# Designing an antibody against a bacterial ferredoxin-type protein

The target is a bacterial protein containing a 2Fe-2S ferredoxin-type domain. The site spans its N-terminal strands and adjoining loops, part of a helix, and the C-terminal tail.

Target sequence: MPIVTLMPSGRFIEVPSGTLLFDAACRAGLPVASSCSAEAVCGKCVMKIQSGMEKLSAPTEHEKRLLLRDKREASERISCMVRLYGDCTVSTSYW

The starting antibody Fv: VH: EVQLVQSGAEVKKPGESLKISCRGSGYGFRLGVAGWVRQMPGKGLEWMGIINPSDSDTRYSPSFQGQVTISADKSINTAYLQWSSLKASDTAMYYCARGISIIMEEDESDEYWGQGTLVTVSS VL: DIQMTQSPSSLSASVGDRVTITCRASQSVGNSLNWYQQKPGKTPKLLIYAASRLLSGVPSRFSGSGSGTDFTLTISSLQPEDFATYYCQQDYEDGPYSFGQGTKVEIK

Computed backbone of the complex, before any changes:
């Protein structure tokens, strides 16, 4: 089962394969910014993938457009559009 | 049984080096992000820093930056706290702790602390 | 750095009393506030994380509330085994993750 480590607090959560990263972070008790209730419209629930990017679902063309629109870095993903298939470590400035 | 086991008590002289350890053990246990906490005799808890063994991301409290080294060896599930030159003021109990862990399907949450390592530095 | 100030420094109460401990942060920490219990001679134990979430196995008489700068730990009916020192700790953003100075709870 995938384990998500949330830095720098060091919390971690074990989730079923295919769980949304947004849902994992919320379940771990971290406030995740969103103006669209995780409906993949606003692009505000961005997280930096410190490790394990290869263990995550590939970005859809929709996610790529939002990341480009908002000038996000290559290490960044929109958590409500990311499914977890292996271990990863994530961070963000807003938690 | 899942647990964090710290190395034994130490009695040292000022100027000596020291490396203490914290090993995660038990079936299915992983040393997640490991933190270190100091408690001086009769005093409260002080956060020293934290390491993620998977990528060696290490963060220090400013009070301890440059005073100690935090490291890990993920191959043996172990975190370390190290001094190059001990001072009498380093006399304290040192705890390691694993970050808060949650198992989503079981609605379970845990936190684990090592038993502590008493370090006594006497001149 | 974010300073955490607990009130009171110590208190004495009877079994069955409602006990309230407050923690004030020098700046907002959102809901990134944890509460620990440490009994004499023992390792610390986490009671509450994210301001109000009870860790599994912690008795329901413990509750946490607050956000931003002002937080409260409440013991609804004090038991003999609740004799301990209680610490708040913030784990906001990049750290450092400072602890409060502690509140010693003594049973009359």
């Amino acid at each position: 089962m995938p384990i998500v480590t949330l830095m720098p607090s060091g919390r971690f959560i074990e989730v079923p394969s295919g769980t949304l990263l947004f849902d994992a972070a919320c379940r771990a008790g971290l406030p995740v910014a969103s103006s669209c209730s995780a409906e993949a419209v606003c692009g505000k629930c961005v997280m930096k993938i410190q490790s394990g990017m290869e263990k995550l679902s590939a970005p859809t063309e929709h996610e790529k457009r939002l990341l480009l629109r908002d000038k996000r870095e290559a290490s960044e993903r929109i958590s409500c559009m990311v499914r977890l298939y292996g271990d990863c470590t994530v961070s963000t400035s807003y938690w | 049984e899942v647990q964090l086991v710290q190395s034994g008590a130490e009695v040292k002289k000022p100027g000596e080096s020291l490396k203490i350890s914290c090993r995660g053990s038990g079936y299915g246990f992983r040393l997640g992000v490991a933190g270190w906490v100091r408690q001086m005799p009769g005093k409260g808890l002080e956060w020293m820093g934290i390491i993620n063994p998977s990528d060696s991301d290490t963060r220090y409290s400013p009070s301890f930056q440059g005073q100690v080294t935090i490291s890990a060896d993920k191959s043996i599930n172990t975190a370390y706290l190290q001094w190059s030159s001990l001072k009498a003021s380093d006399t304290a109990m040192y705890y390691c702790a694993r970050g808060i862990s949650i198992i989503m399907e079981e609605d379970e949450s845990d936190e684990y602390w090592g038993q502590g390592t008493l370090v006594t530095v006497s001149s | 750095d974010i300073q955490m100030t607990q009130s009171p420094s110590s208190l004495s109460a009877s079994v069955g009393d409602r006990v309230t401990i407050t923690c004030r942060a020098s700046q907002s920490v959102g809901n990134s506030l944890n509460w620990y219990q440490q009994k004499p001679g023992k390792t610390p134990k986490l009671l509450i994380y994210a301001a109000s979430r009870l860790l599994s196995g912690v008795p329901s008489r413990f509750s946490g509330s607050g956000s931003g700068t002002d937080f409260t730990l409440t013991i609804s009916s004090l038991q003999p085994e609740d004799f301990a020192t209680y610490y708040c700790q913030q784990d906001y953003e990049d750290g450092p993750y400072s602890f409060g100075q502690g509140t010693k709870v003594e049973i009359k």

Residues are numbered sequentially along each chain, not by an antibody convention. All structures and binding effects here are computed by a model, not measured. Each variant is built on the current lead, initially the starting design, and compared with it.

## Heavy-chain asparagine 52 to phenylalanine

What happens when an aromatic ring replaces this small polar side chain? Predicted affinity decreases sharply. Heavy-chain Asn52 packs against target Met7, whereas the variant cannot be placed reliably on the target. The ring may be too bulky here.

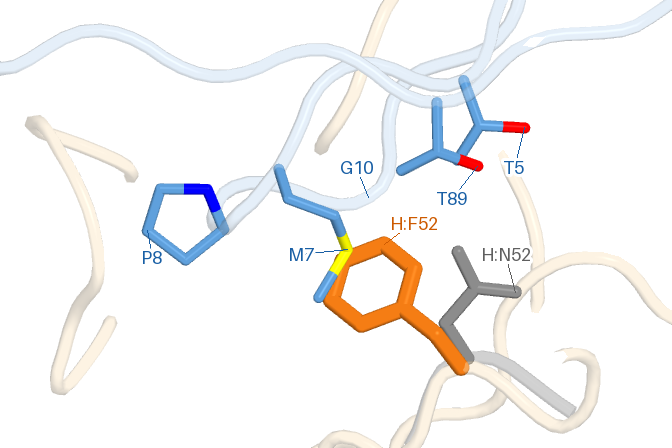
Heavy-chain Asn52 (gray) to phenylalanine (orange), with the variant laid onto the earlier pose beside target Thr5, Met7, Pro8, Gly10 and Thr89 (blue). Each close-up shows one of several predicted models, with close polar atoms joined by dashes; the text follows the consensus of the predictions, so the two can differ.

## Heavy-chain isoleucine 100 to proline

How does proline fare in CDR-H3? By the model, this variant is far less likely to bind. Heavy-chain Ile100 packs on target Arg11 and forms a backbone hydrogen bond with target Phe12; with proline, no dependable pose emerges. Proline lacks an amide hydrogen and restricts the backbone, either of which could disrupt that pairing.

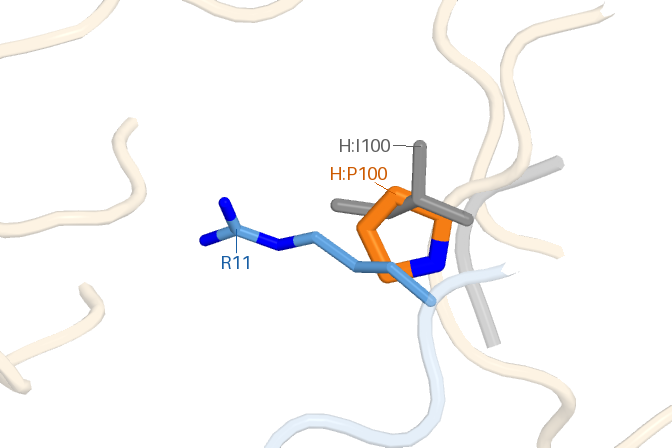
Heavy-chain Ile100 to proline, beside target Arg11.

## Heavy-chain isoleucine 100 to valine

What about valine at the same position? Predicted affinity is essentially unchanged, and isoleucine stays. Valine, one carbon shorter, loses the packing on target Arg11 but keeps the backbone bond to Phe12. Heavy-chain Met104 also gains a backbone hydrogen bond to target Arg27.

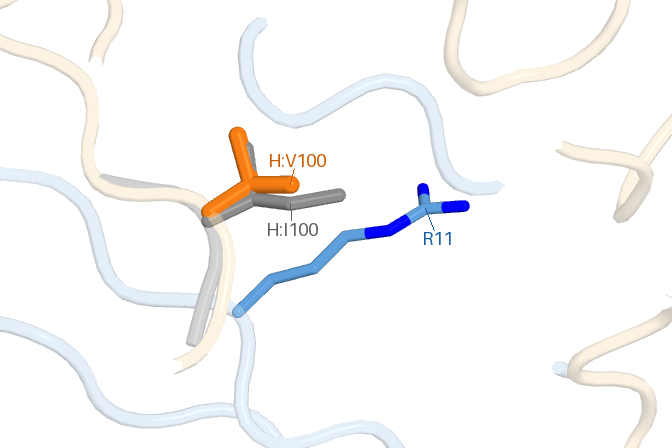
Heavy-chain Ile100 to valine, near target Arg11.

## Light-chain glycine 30 to isoleucine

What does adding a side chain in CDR-L1 do? Predicted affinity increases, and this variant becomes the current lead. The glycine has no stable contact, while isoleucine packs on target Pro31, and light-chain Glu93 now rests against target Tyr94. Covering the nonpolar proline ring with a hydrophobic side chain plausibly accounts for the gain.

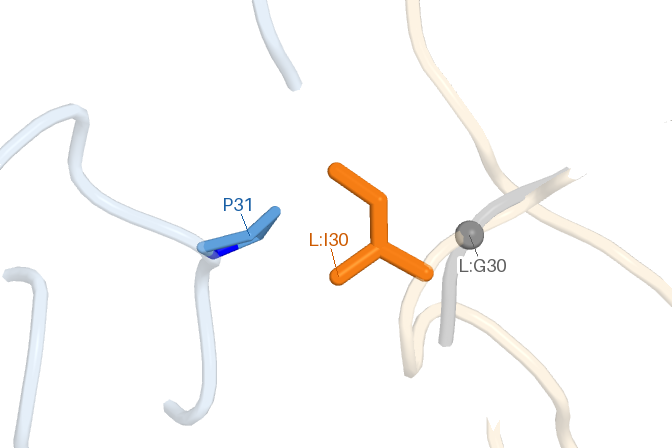
Light-chain Gly30 to isoleucine, beside target Pro31.

## Heavy-chain isoleucine 100 to valine, with light-chain Ile30

How does valine fare in this background? The variant scores below the current lead and is dropped. The backbone bond to target Phe12 again survives while the Arg11 packing goes. This time light-chain Glu93 also loses its contact with target Tyr94, which may contribute.

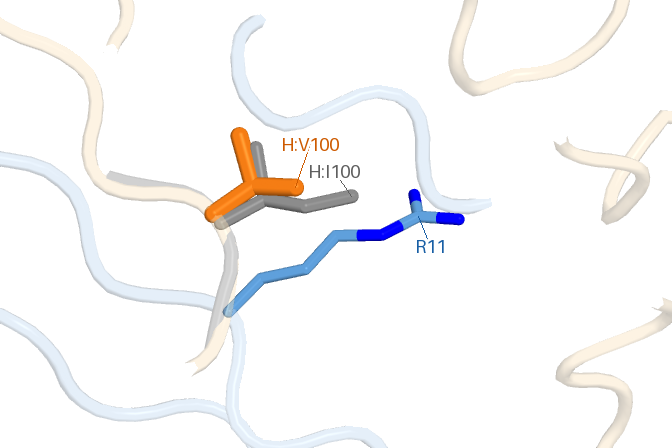
Heavy-chain Ile100 to valine, shown with target Arg11.

## Heavy-chain serine 101 to phenylalanine

What follows from a large ring in place of this serine? The model rates the variant more likely to bind, so it becomes the current lead. Serine touches only target Phe12; phenylalanine also reaches Ile3 and Glu14. The ring probably buries more of the strands' face, where Ile3 and Phe12 offer hydrophobic partners.

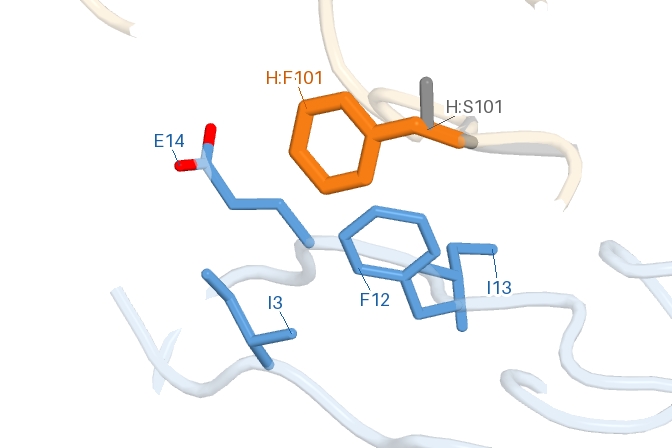
Heavy-chain Ser101 to phenylalanine, among target Ile3, Phe12, Ile13 and Glu14.

## Heavy-chain glycine 99 to valine

How does a branched side chain do here? Predicted affinity falls steeply. Heavy-chain Gly99 only grazes target Gly10 and Phe12, yet the valine variant has no trustworthy pose. Glycine may allow a close approach, or a loop shape, that valine prevents.

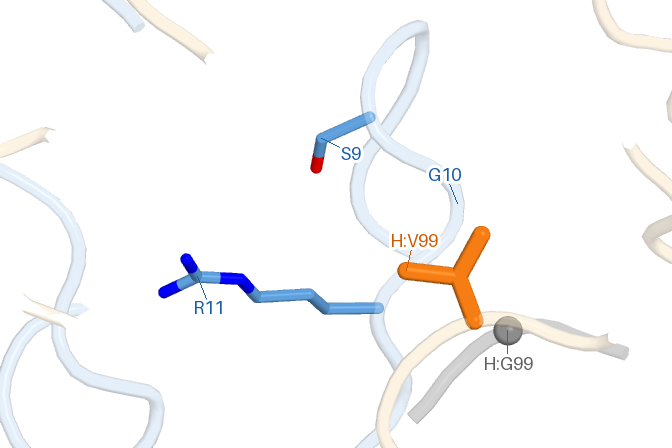
Heavy-chain Gly99 to valine, near target Ser9, Gly10 and Arg11.

## Heavy-chain glycine 99 to isoleucine

And isoleucine? It scores far below the current lead, so glycine stays. Isoleucine packs on target Gly10 and Arg11, and light-chain Tyr92 gains contact with target Trp95, but heavy-chain Ile50 loses target Pro8. New contacts need not mean a better fit: both replacements suggest that branched side chains crowd or distort this spot.

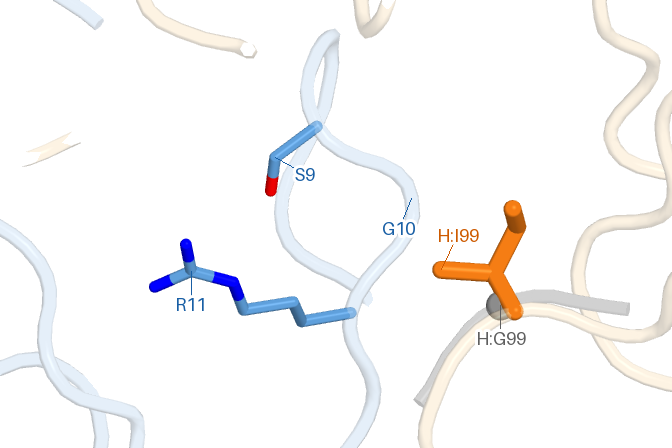
Heavy-chain Gly99 to isoleucine, near target Ser9, Gly10 and Arg11.

## Heavy-chain isoleucine 100 to valine, with heavy-chain Phe101

What does valine do next to phenylalanine? It scores level with the current lead and is not adopted. As before, it keeps the bond to target Phe12 and gives up Arg11. Across these backgrounds valine is neutral or unfavorable, suggesting that the backbone pairing matters most and the Arg11 packing is secondary.

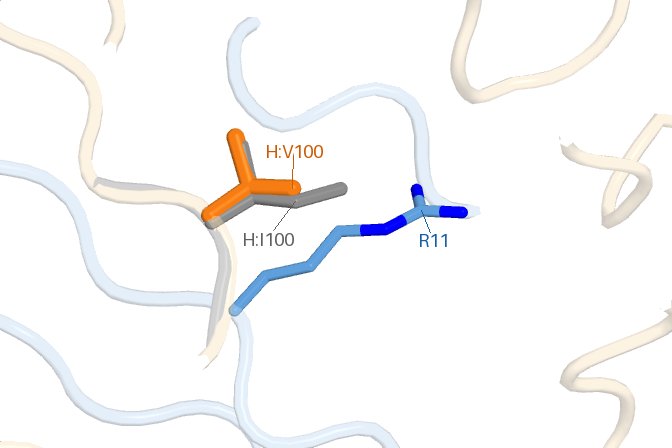
Heavy-chain Ile100 to valine, alongside target Arg11.

## Heavy-chain methionine 104 to glutamate

What is the effect of introducing a negative charge? Predicted affinity decreases, and methionine is retained. Met104 packs on target Ile13, Val15, Thr19 and Arg27. Glutamate keeps the backbone bond to target Glu14 and the Arg27 packing, and trades a backbone hydrogen bond to Arg27 for a salt bridge, but loses the other packing. The charge pair apparently cannot repay the lost hydrophobic contact.

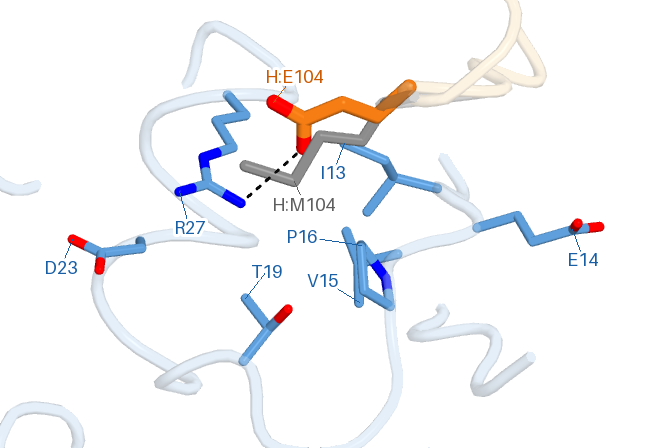
Heavy-chain Met104 to glutamate, with target Ile13, Glu14, Val15, Pro16, Thr19, Asp23 and Arg27.

## Light-chain asparagine 31 to leucine

How does a hydrophobic residue fare beside light-chain Ile30? The variant is about as likely to bind, by the model, and is not kept. Asparagine just brushes target Gly29 and Pro31, and leucine makes no lasting contact, so this position seems peripheral. Elsewhere, heavy-chain Arg30 picks up target Phe12.

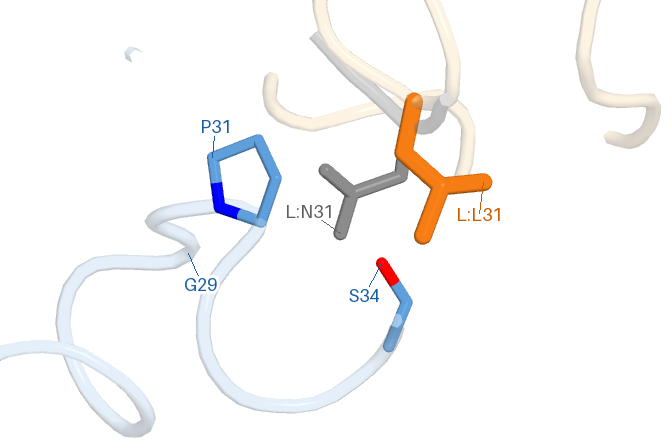
Light-chain Asn31 to leucine, near target Gly29, Pro31 and Ser34.

## Heavy-chain aspartate 57 to phenylalanine

What if a ring replaces this CDR-H2 charge? Predicted affinity holds steady, and aspartate remains. Both residues pack on target Met7, but phenylalanine loses the hydrogen bond to target Gln50, and heavy-chain Arg59 leaves target Pro8. The contacts do not explain why these losses cost so little.

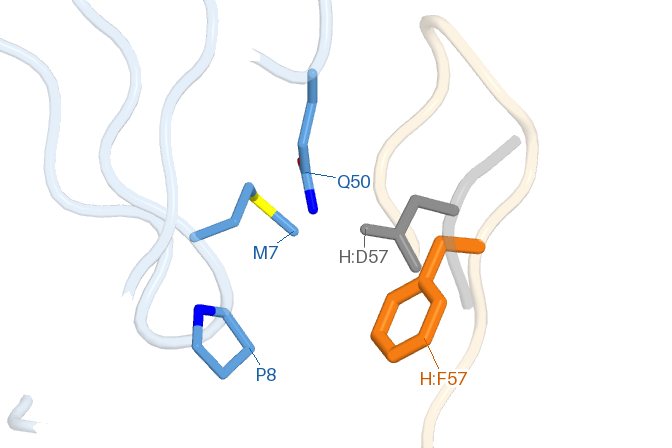
Heavy-chain Asp57 to phenylalanine, beside target Met7, Pro8 and Gln50.

## Heavy-chain valine 33 to proline

How does proline fare in CDR-H1? This variant scores above the current lead and takes its place. Valine packs on target Met7 and Gly10; proline adds Thr5 and Phe12. Heavy-chain Arg30 also gains Phe12, and heavy-chain Arg59 hydrogen-bonds to target Gln50. The compact ring probably fits this surface more snugly, and unlike at heavy-chain position 100, no backbone bond to the target is at stake.

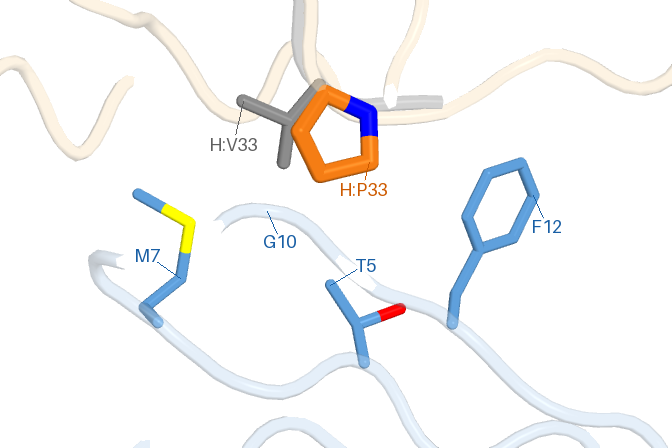
Heavy-chain Val33 to proline, against target Thr5, Met7, Gly10 and Phe12.

## Heavy-chain proline 33 to phenylalanine

What does a larger ring do there? Predicted affinity decreases greatly, so proline stays. Phenylalanine keeps only the contact with target Gly10. Heavy-chain Arg30 loses both its packing on target Phe12 and its salt bridge with Glu14, and heavy-chain Arg59 loses target Gln50. The extra bulk likely pushes the neighboring loops away.

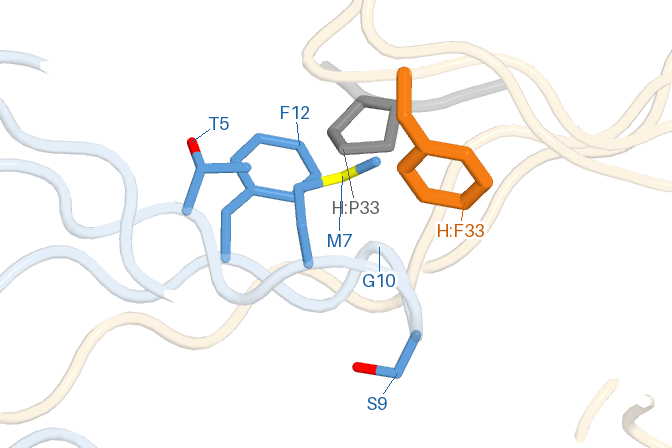
Heavy-chain Pro33 to phenylalanine, with target Thr5, Met7, Ser9, Gly10 and Phe12.

## Heavy-chain arginine 98 to glutamine

What comes of removing this positive charge? The model sees no real difference, and arginine is kept. Glutamine packs on target Phe12 as arginine does, although heavy-chain Arg30 loses that partner. The contact seems not to depend on charge.

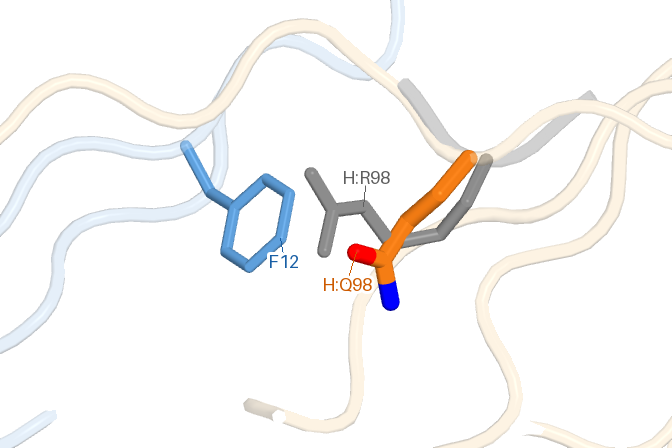
Heavy-chain Arg98 to glutamine, beside target Phe12.

## Light-chain glutamate 93 to serine

How does a shorter side chain do in CDR-L3? It scores on a par with the current lead, which stands. Packing on target Ser93 and Tyr94 disappears, but the backbone hydrogen bond with target Trp95 persists, suggesting that the side chain contributes little.

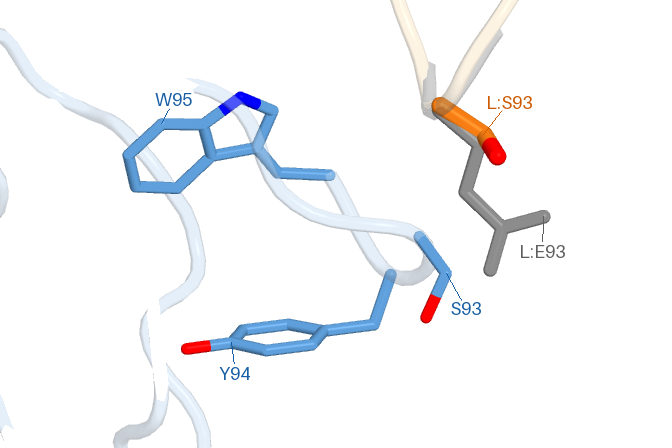
Light-chain Glu93 to serine, along target Ser93, Tyr94 and Trp95.

## Heavy-chain glutamate 105 to valine

What happens when this acidic residue becomes hydrophobic? Predicted affinity hardly moves, so glutamate stays. It packs on target Met1 and Pro16, while valine reaches only Pro16. The Met1 contact appears dispensable.

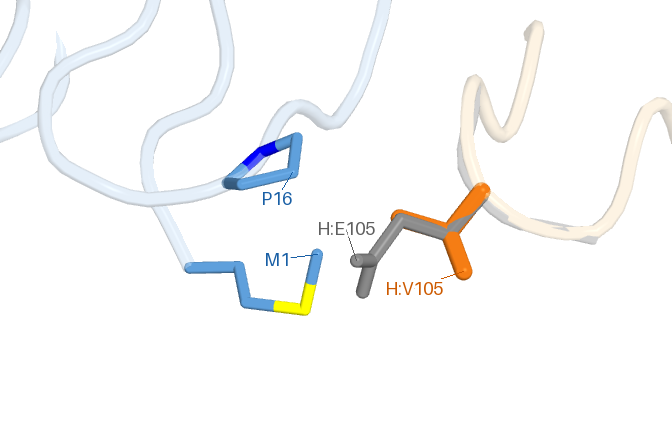
Heavy-chain Glu105 to valine, near target Met1 and Pro16.

## The resulting design

The best design carries light-chain glycine 30 to isoleucine, heavy-chain serine 101 to phenylalanine and heavy-chain valine 33 to proline. Its predicted affinity is far above that of the starting design, and its interface is modelled with confidence.

Final sequences: VH: EVQLVQSGAEVKKPGESLKISCRGSGYGFRLGPAGWVRQMPGKGLEWMGIINPSDSDTRYSPSFQGQVTISADKSINTAYLQWSSLKASDTAMYYCARGIFIIMEEDESDEYWGQGTLVTVSS VL: DIQMTQSPSSLSASVGDRVTITCRASQSVINSLNWYQQKPGKTPKLLIYAASRLLSGVPSRFSGSGSGTDFTLTISSLQPEDFATYYCQQDYEDGPYSFGQGTKVEIK

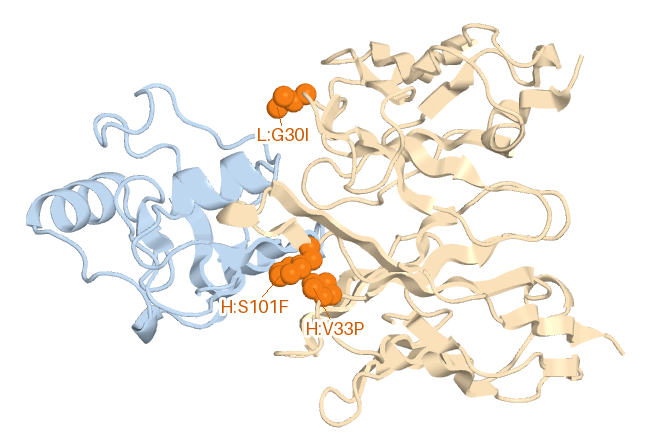
The final complex, with the target pale blue, the binder pale orange, and side chains that differ from the start as orange spheres.

## What this target wants from a binder

The predictions favor a CDR-H3 that runs along the target's strand, with heavy-chain Ile100, Ile102 and Met104 making backbone hydrogen bonds to target Phe12 and Glu14. Around that pairing, they favor nonpolar side chains sized to their sites: an aromatic ring at heavy-chain 101 over target Ile3 and Phe12, methionine at heavy-chain 104 against target Ile13 and Val15, compact proline at heavy-chain 33, and isoleucine at light-chain 30 on target Pro31.

Light-chain Asp91 pairs with target Arg11, and light-chain Tyr97 contacts target Pro8 and Ser9, though neither is tested. Light-chain 31 and 93 and heavy-chain 57, 98 and 105 tolerate the replacements tried, without predicted gain.

The predictions favor keeping glycine at heavy-chain 99 and, within the heavy chain, avoiding bulky aromatics at 33 and 52, proline at 100, and a negative charge in place of the hydrophobic packing at 104.